Side-chain swaps in a minibinder against a Sandarakinorhabdus TonB family protein

Target, a TonB family protein from Sandarakinorhabdus (possibly one domain of it): MKRAALLLMTPALIAANLSAAPQSAPIPPQPKKVVLDADAYPEAARDAGVEGDIAFDLDIDAQGMVTGCKVTKGADQPSGLAADACTLAKINWRFLPARDEAGKKVPGTVHYALAFRISGRCPPPDGQTVCVFL

Starting minibinder: MKVRIELPEGKAYIIDIKPDVKEATYEYEGYRIVMRRFISKKGRPRAEFRVYDENGKQLSIMIVAIHDDQ

Predicted structure:
Amino acid sequence: MKRAALLLMTPALIAANLSAAPQSAPIPPQPKKVVLDADAYPEAARDAGVEGDIAFDLDIDAQGMVTGCKVTKGADQPSGLAADACTLAKINWRFLPARDEAGKKVPGTVHYALAFRISGRCPPPDGQTVCVFL
Amino acid sequence: MKVRIELPEGKAYIIDIKPDVKEATYEYEGYRIVMRRFISKKGRPRAEFRVYDENGKQLSIMIVAIHDDQ
Repeated sequence: MKRAALLLMTPALIAANLSAAPQSAPIPPQPKKVVLDADAYPEAARDAGVEGDIAFDLDIDAQGMVTGCKVTKGADQPSGLAADACTLAKINWRFLPARDEAGKKVPGTVHYALAFRISGRCPPPDGQTVCVFL
Repeated sequence: MKVRIELPEGKAYIIDIKPDVKEATYEYEGYRIVMRRFISKKGRPRAEFRVYDENGKQLSIMIVAIHDDQ
């Protein structure tokens, strides 16, 4: 007749738990020294009362140095603000480098917005914003 | 001197920079604003404002010229 035999098999508890060990999430580059020297407001733009808005992406190496800069907005500014902004970031800015899931320092990218103002308003924060207001 | 600090979602916070204060921290609606004063390479007085969100992510840096009323 029927036997609802409760067969308790002792599975070896090699539960196929490829438990991923807890790992750190990757960390993008973080600002360490991100300053736009207000003395670097382009002199022709300052003298002409020209304001500007620039966006750019920075490449950051595993040592936290800026190795590349691509203007993503404001490249057509007539005062040269975009070219000067990338140059200043490459010279003056320093980052904590990105880290991968194992915590190893690796190259990374970061997006920045830069504004030059005399009488207007700084833009609202969007990503990372640097504003120089004279 | 009053400085308008822009924040996300069209918000702003007004900070009055006092002459004798070199560093200050302000909290507003979950944002943290850190001010320090410094002298530029050309000897010009400046204030730097750093804005952080509630998770500690830096959102912006603002550098202003300090103009003291005499």

All structures and binding changes here came from a computer model judging predicted interfaces, and none was measured.

Step 1. The Ile63→Val variant, modelled in complex with the target, was seemingly no different as a binder. Ile63, on the binder's sixth strand, lay against target Leu36 and Ala38 and made backbone hydrogen bonds with Cys131 and Phe133. Valine kept all of this, suggesting that isoleucine's extra carbon added little. The starting design remained the baseline.

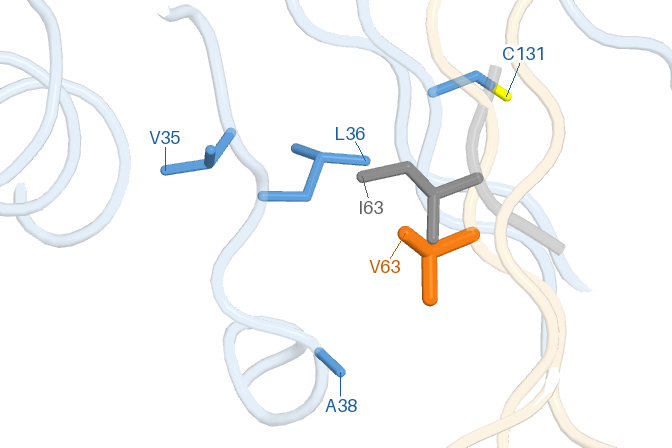
Ile63→Val beside target Val35, Leu36, Ala38 and Cys131, with the old side chain gray, the new one orange and target residues blue. Each close-up shows one of several predicted models, with close polar atoms joined by dashes; only those that persist from model to model count as bonds in the text.

Step 2. With Lys42→Arg in place, predicted binding stayed level. The binder's loop lysine rested on target Asp39 and hydrogen-bonded to it through the backbone. Arginine did the same and added a salt bridge to target Glu43, but such pairs often gain little when water competes for the charges. Lysine stayed.

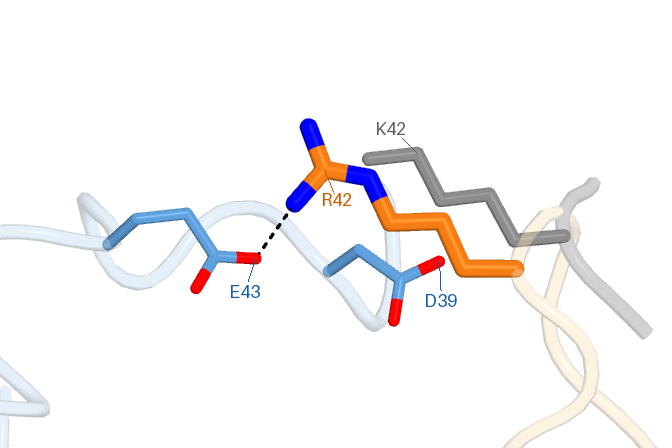
Lys42→Arg with target Asp39 and Glu43.

Step 3. As far as binding the target went, Arg46→Tyr was predicted to be beneficial. The arginine, on the binder's fifth strand, had simply leaned on target Ala38. Tyrosine kept that contact and hydrogen-bonded to the Ala38 backbone, to Asp39 and to the target's own Arg46. A neutral ring with a hydroxyl probably suited this partly nonpolar, partly charged patch better than another positive charge. This became the baseline.

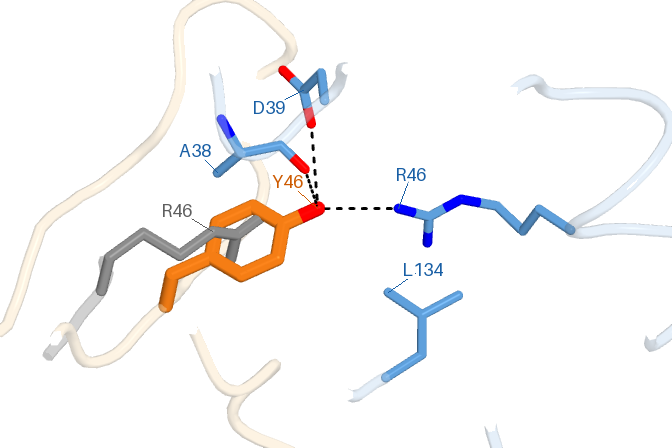
Binder Arg46→Tyr with target Ala38, Asp39, Arg46 and Leu134.

Step 4. The Met62→Tyr variant looked like a stronger binder in the model. Methionine, on the sixth strand, had touched target Cys122 and Phe133. Tyrosine kept only Cys122, while binder Val64 took up the contact with Phe133. A rigid ring may have fitted this nonpolar surface better, though the contacts alone did not show why. Tyr62 joined Tyr46 in the baseline.

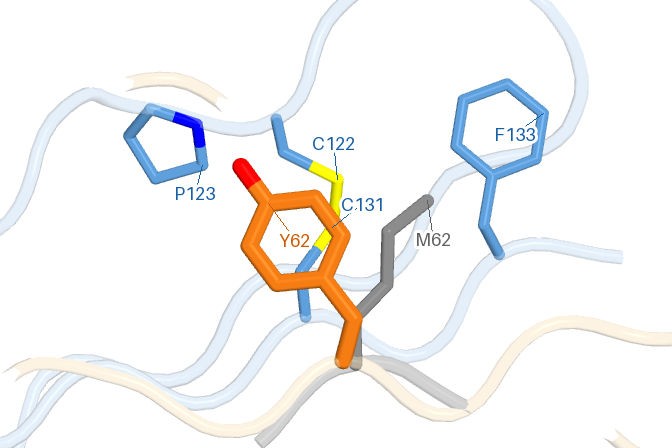
Met62→Tyr with target Cys122, Pro123, Cys131 and Phe133.

Step 5. With Glu6→Asp in place, predicted binding fell. In the baseline, this first-strand glutamate lay along target Cys122, Pro123 and Pro124. The shorter aspartate formed a salt bridge with target Arg121 but of those neighbours kept only Pro124, and binder Val64 came off Phe133. The charge pair apparently did not repay the lost packing, so glutamate was retained.

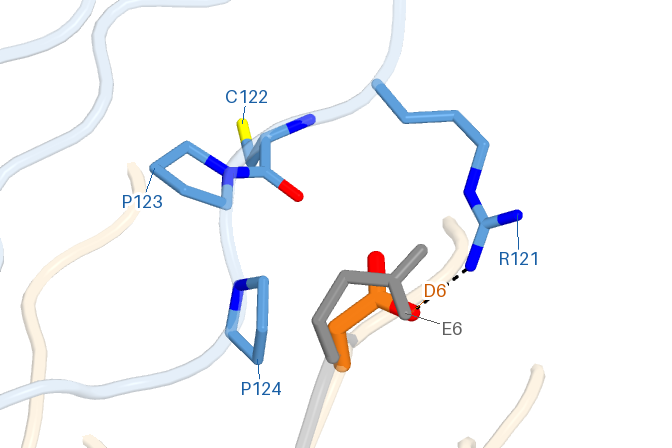
Glu6→Asp with target Arg121, Cys122, Pro123 and Pro124.

Step 6. For binding the target, Glu48→Ile was computed to be beneficial. The fifth-strand glutamate had no stable partner on the target, and isoleucine only grazed Val35 and Leu36. Nearby, binder Ser40 and Tyr46 settled against target Asp37, and the backbone of binder Lys41 bonded to Asp39. In exchange, Tyr46 lost its bond to the Ala38 backbone, binder Phe38 left Ala38, and Glu6 left Pro123. The gain may have come from removing a charge beside nonpolar residues, or from giving the strand a residue that favors that shape. Ile48 was carried forward.

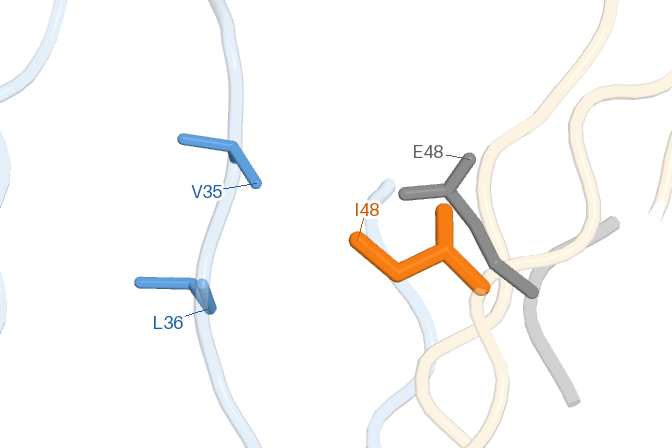
Glu48→Ile with target Val35 and Leu36.

Step 7. The modelled Lys42→Glu variant was seemingly a weaker binder. By now the binder's lysine had its own salt bridge to target Glu43. Glutamate kept the backbone bond to Asp39 but gave up that bridge and put a negative charge next to Asp39. Binder Arg44 also lost its bridge to Glu43. Repulsion from this acidic patch was the likely cause, and the swap was dropped.

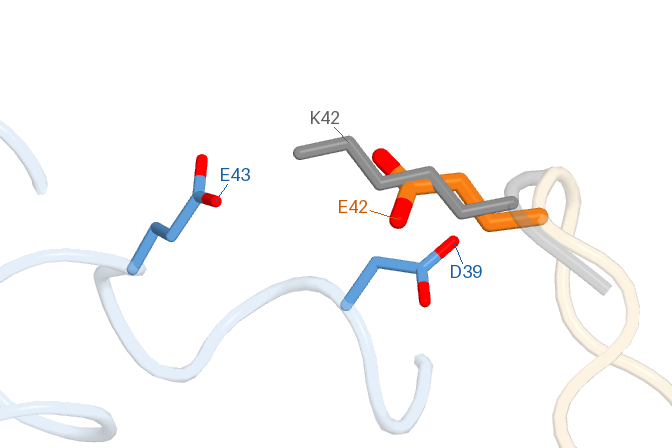
Lys42→Glu with target Asp39 and Glu43.

Step 8. With Ile63→Leu in place, computed binding fell. The binder's isoleucine now nestled among target Leu36, Asp37, Val130 and Val132. Leucine preserved the backbone pairing and picked up Ala38, but lost both valines. Binder Arg50 and Ile61 also let go of target Val34, and Leu59 lost its backbone bond to Asp126. Isoleucine and valine branch right next to the backbone while leucine branches further out, so shape probably mattered more than size. Ile63 stayed.

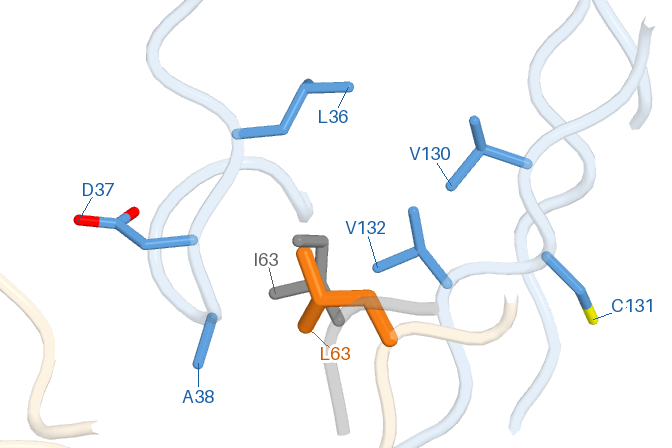
Ile63→Leu with target Leu36, Asp37, Ala38, Val130, Cys131 and Val132.

Step 9. As far as predicted binding went, Arg50→Lys was neutral. The fifth-strand arginine had hydrogen-bonded to the backbone of target Val34, whereas lysine only brushed Val35. Binder Ile48 and Ile61 gained packing on Val35, so either the bond was worth little or these contacts made up for it. The baseline was unchanged.

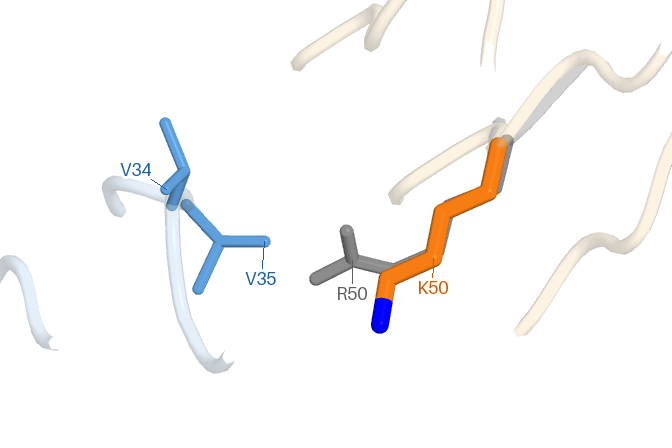
Arg50→Lys with target Val34 and Val35.

Step 10. The Tyr62→Arg variant came out of the model as a far weaker binder. Arginine still touched target Cys122, and the only contact lost was between binder Ile63 and target Val130, which hardly explained so large a drop. Since methionine had been workable and tyrosine better, a plausible reading was that this nonpolar site tolerated a charge poorly. Tyrosine was kept.

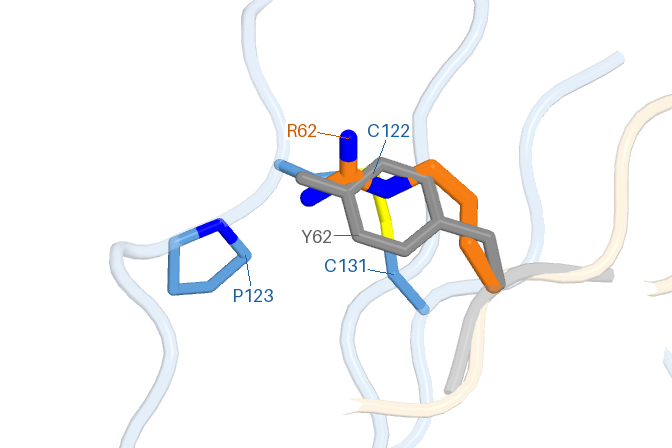
Tyr62→Arg with target Cys122, Pro123 and Cys131.

Step 11. With His67→Arg in place, predicted binding held steady. Both side chains, in the loop after the binder's last strand, merely skimmed target Leu134. The position seemed too peripheral for the added charge to matter, and histidine remained.

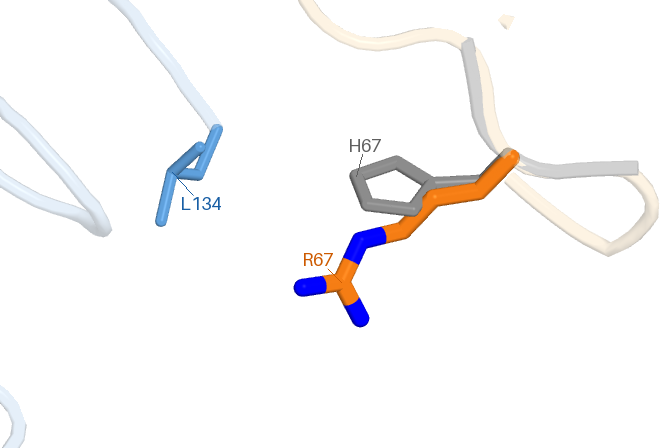
His67→Arg with target Leu134.

Step 12. In terms of modelled binding, Ala65→His was neutral. The sixth-strand alanine paired its backbone with target Phe133 and sat against Leu134. Histidine kept both and added packing and hydrogen bonds with target Ala38, Arg46 and Phe133. The cost of stripping water from a polar ring may have cancelled these gains. Alanine stayed in the baseline.

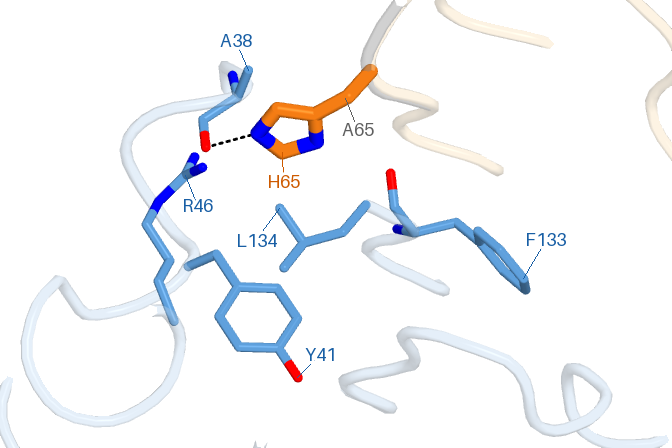
Ala65→His with target Ala38, Tyr41, Arg46, Phe133 and Leu134.

Step 13. The Leu59→Met variant was seemingly no different as a binder in the model. This sixth-strand position held target Asp126 and Gly127 through backbone hydrogen bonds, which methionine made equally well. The swap was not kept.

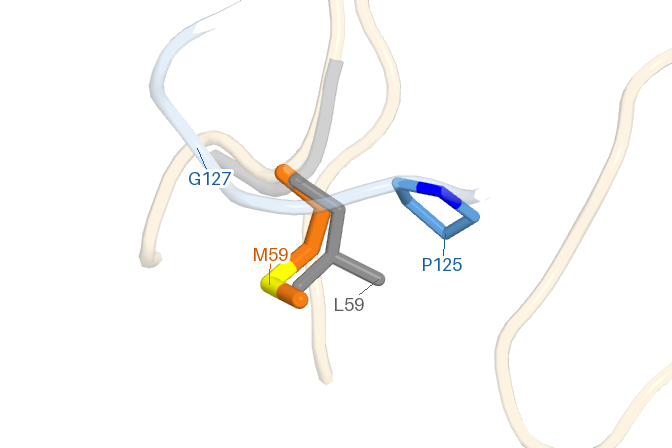
Leu59→Met with target Pro125 and Gly127.

Step 14. With Ile63→Val in place, this time on the updated baseline, predicted binding again stayed level. Valine lost target Val130 but retained Leu36, Asp37, Val132 and the backbone pairing. Set beside the leucine result, this supported a preference for branching close to the backbone. Isoleucine remained.

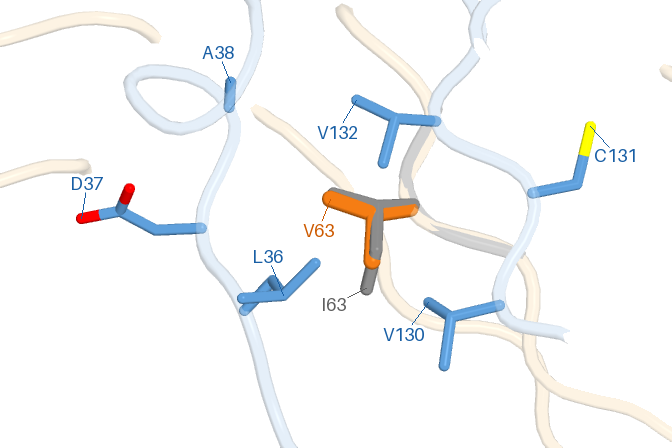
Ile63→Val with target Leu36, Asp37, Ala38, Val130, Cys131 and Val132.

Step 15. As far as binding the target went, Leu59→Ile was predicted to be neutral. Isoleucine preserved the backbone bonds to target Asp126 and Gly127 and added a contact with Pro125. As with methionine, the main chain appeared to do the work, and leucine stayed.

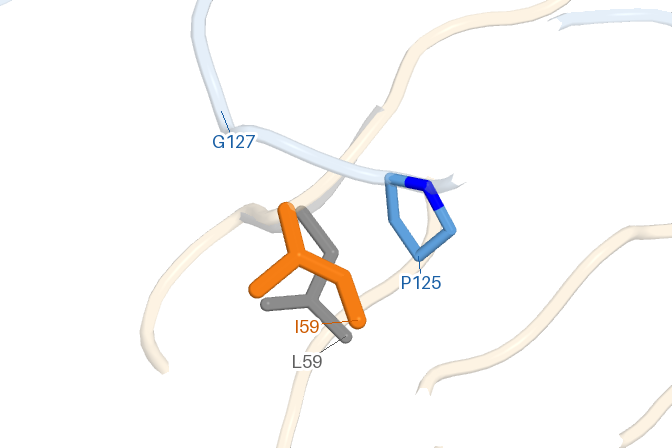
Leu59→Ile with target Pro125 and Gly127.

Step 16. The modelled Arg50→Gly variant seemed to bind about as well as the baseline. Removing the side chain ended the bond to target Val34. Packing shifted around it: binder Ile61 left Val34 and Ile63 left Val130, while Ile48 met Val35 and Gln58 met Pro31. Together with the lysine result, this suggested that the arginine was dispensable at the interface, though the baseline kept it.

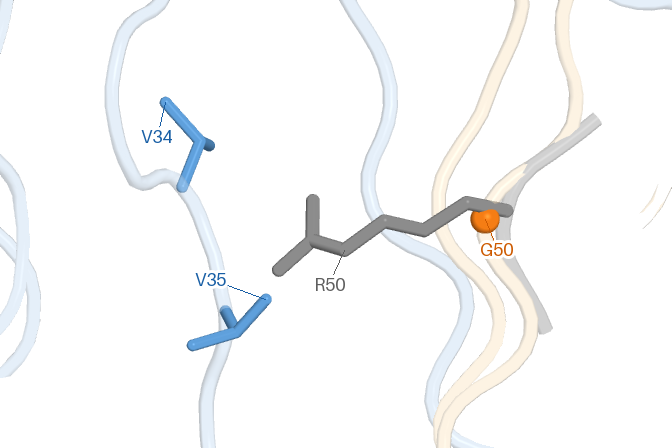
Arg50→Gly with target Val34 and Val35.

Step 17. With Lys41→Asn in place, computed binding did not shift. This binder loop residue bonded to target Asp39 through its backbone, and asparagine did likewise. Its positive charge was apparently not needed. The swap was not adopted.

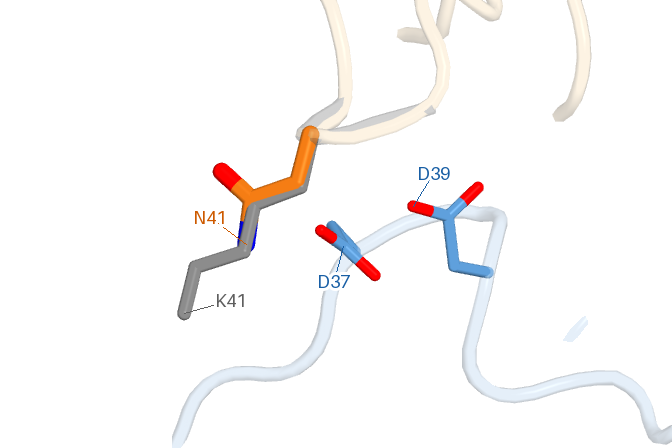
Lys41→Asn with target Asp37 and Asp39.

Step 18. For predicted binding, Lys42→Arg was neutral on this baseline too. Both residues bonded to target Asp39 and formed a salt bridge with Glu43, and arginine's additional packing on Glu43 brought no clear gain. Either positive side chain seemed to serve, so lysine stayed.

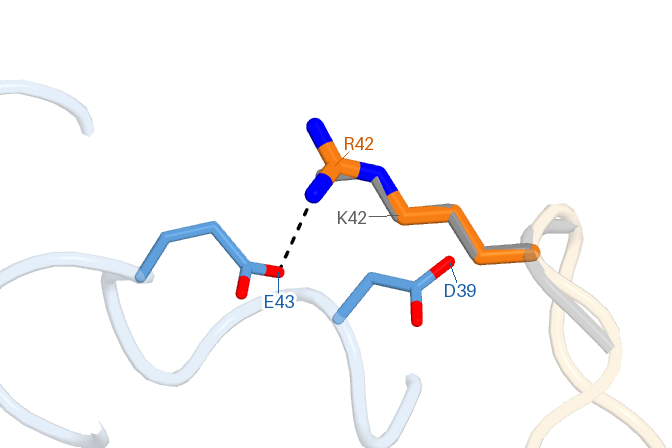
Lys42→Arg with target Asp39 and Glu43.

The best design was the one from step 6, carrying Arg46→Tyr, Met62→Tyr and Glu48→Ile. It was predicted to bind far better than the starting design, and its interface was modelled with confidence.

Final minibinder: MKVRIELPEGKAYIIDIKPDVKEATYEYEGYRIVMRRFISKKGRPYAIFRVYDENGKQLSIYIVAIHDDQ

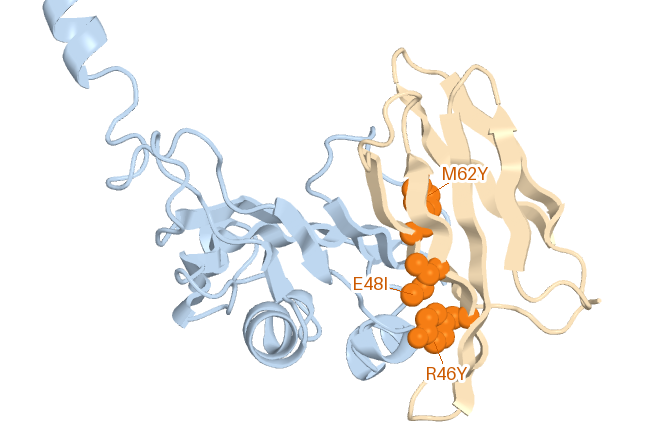
The whole final complex, with the target pale blue, the binder pale orange and the side chains that differ from the start as orange spheres.

What the predictions favored was a binder strand, residues 59 to 65, pairing its backbone with target Asp126, Gly127, Cys131 and Phe133. Along it, Ile61 covered target Val34 and Val130, position 62 did best with tyrosine against Cys122, and position 63 wanted isoleucine or valine against Leu36 and Val132. On the neighbouring binder strand, they favored tyrosine at 46 over target Asp37 and Ala38, and nonpolar isoleucine at 48 near Val35 and Leu36. The target's acidic Asp39 and Glu43 were best met by lysine or arginine at binder position 42, alongside Arg44.

The swaps to avoid were arginine at 62 above all, then glutamate at 42, leucine at 63 and aspartate at 6. Binder positions 41, 50, 59, 65 and 67 tolerated the replacements tried, and an added salt bridge or hydrogen bond was no guarantee of better predicted binding.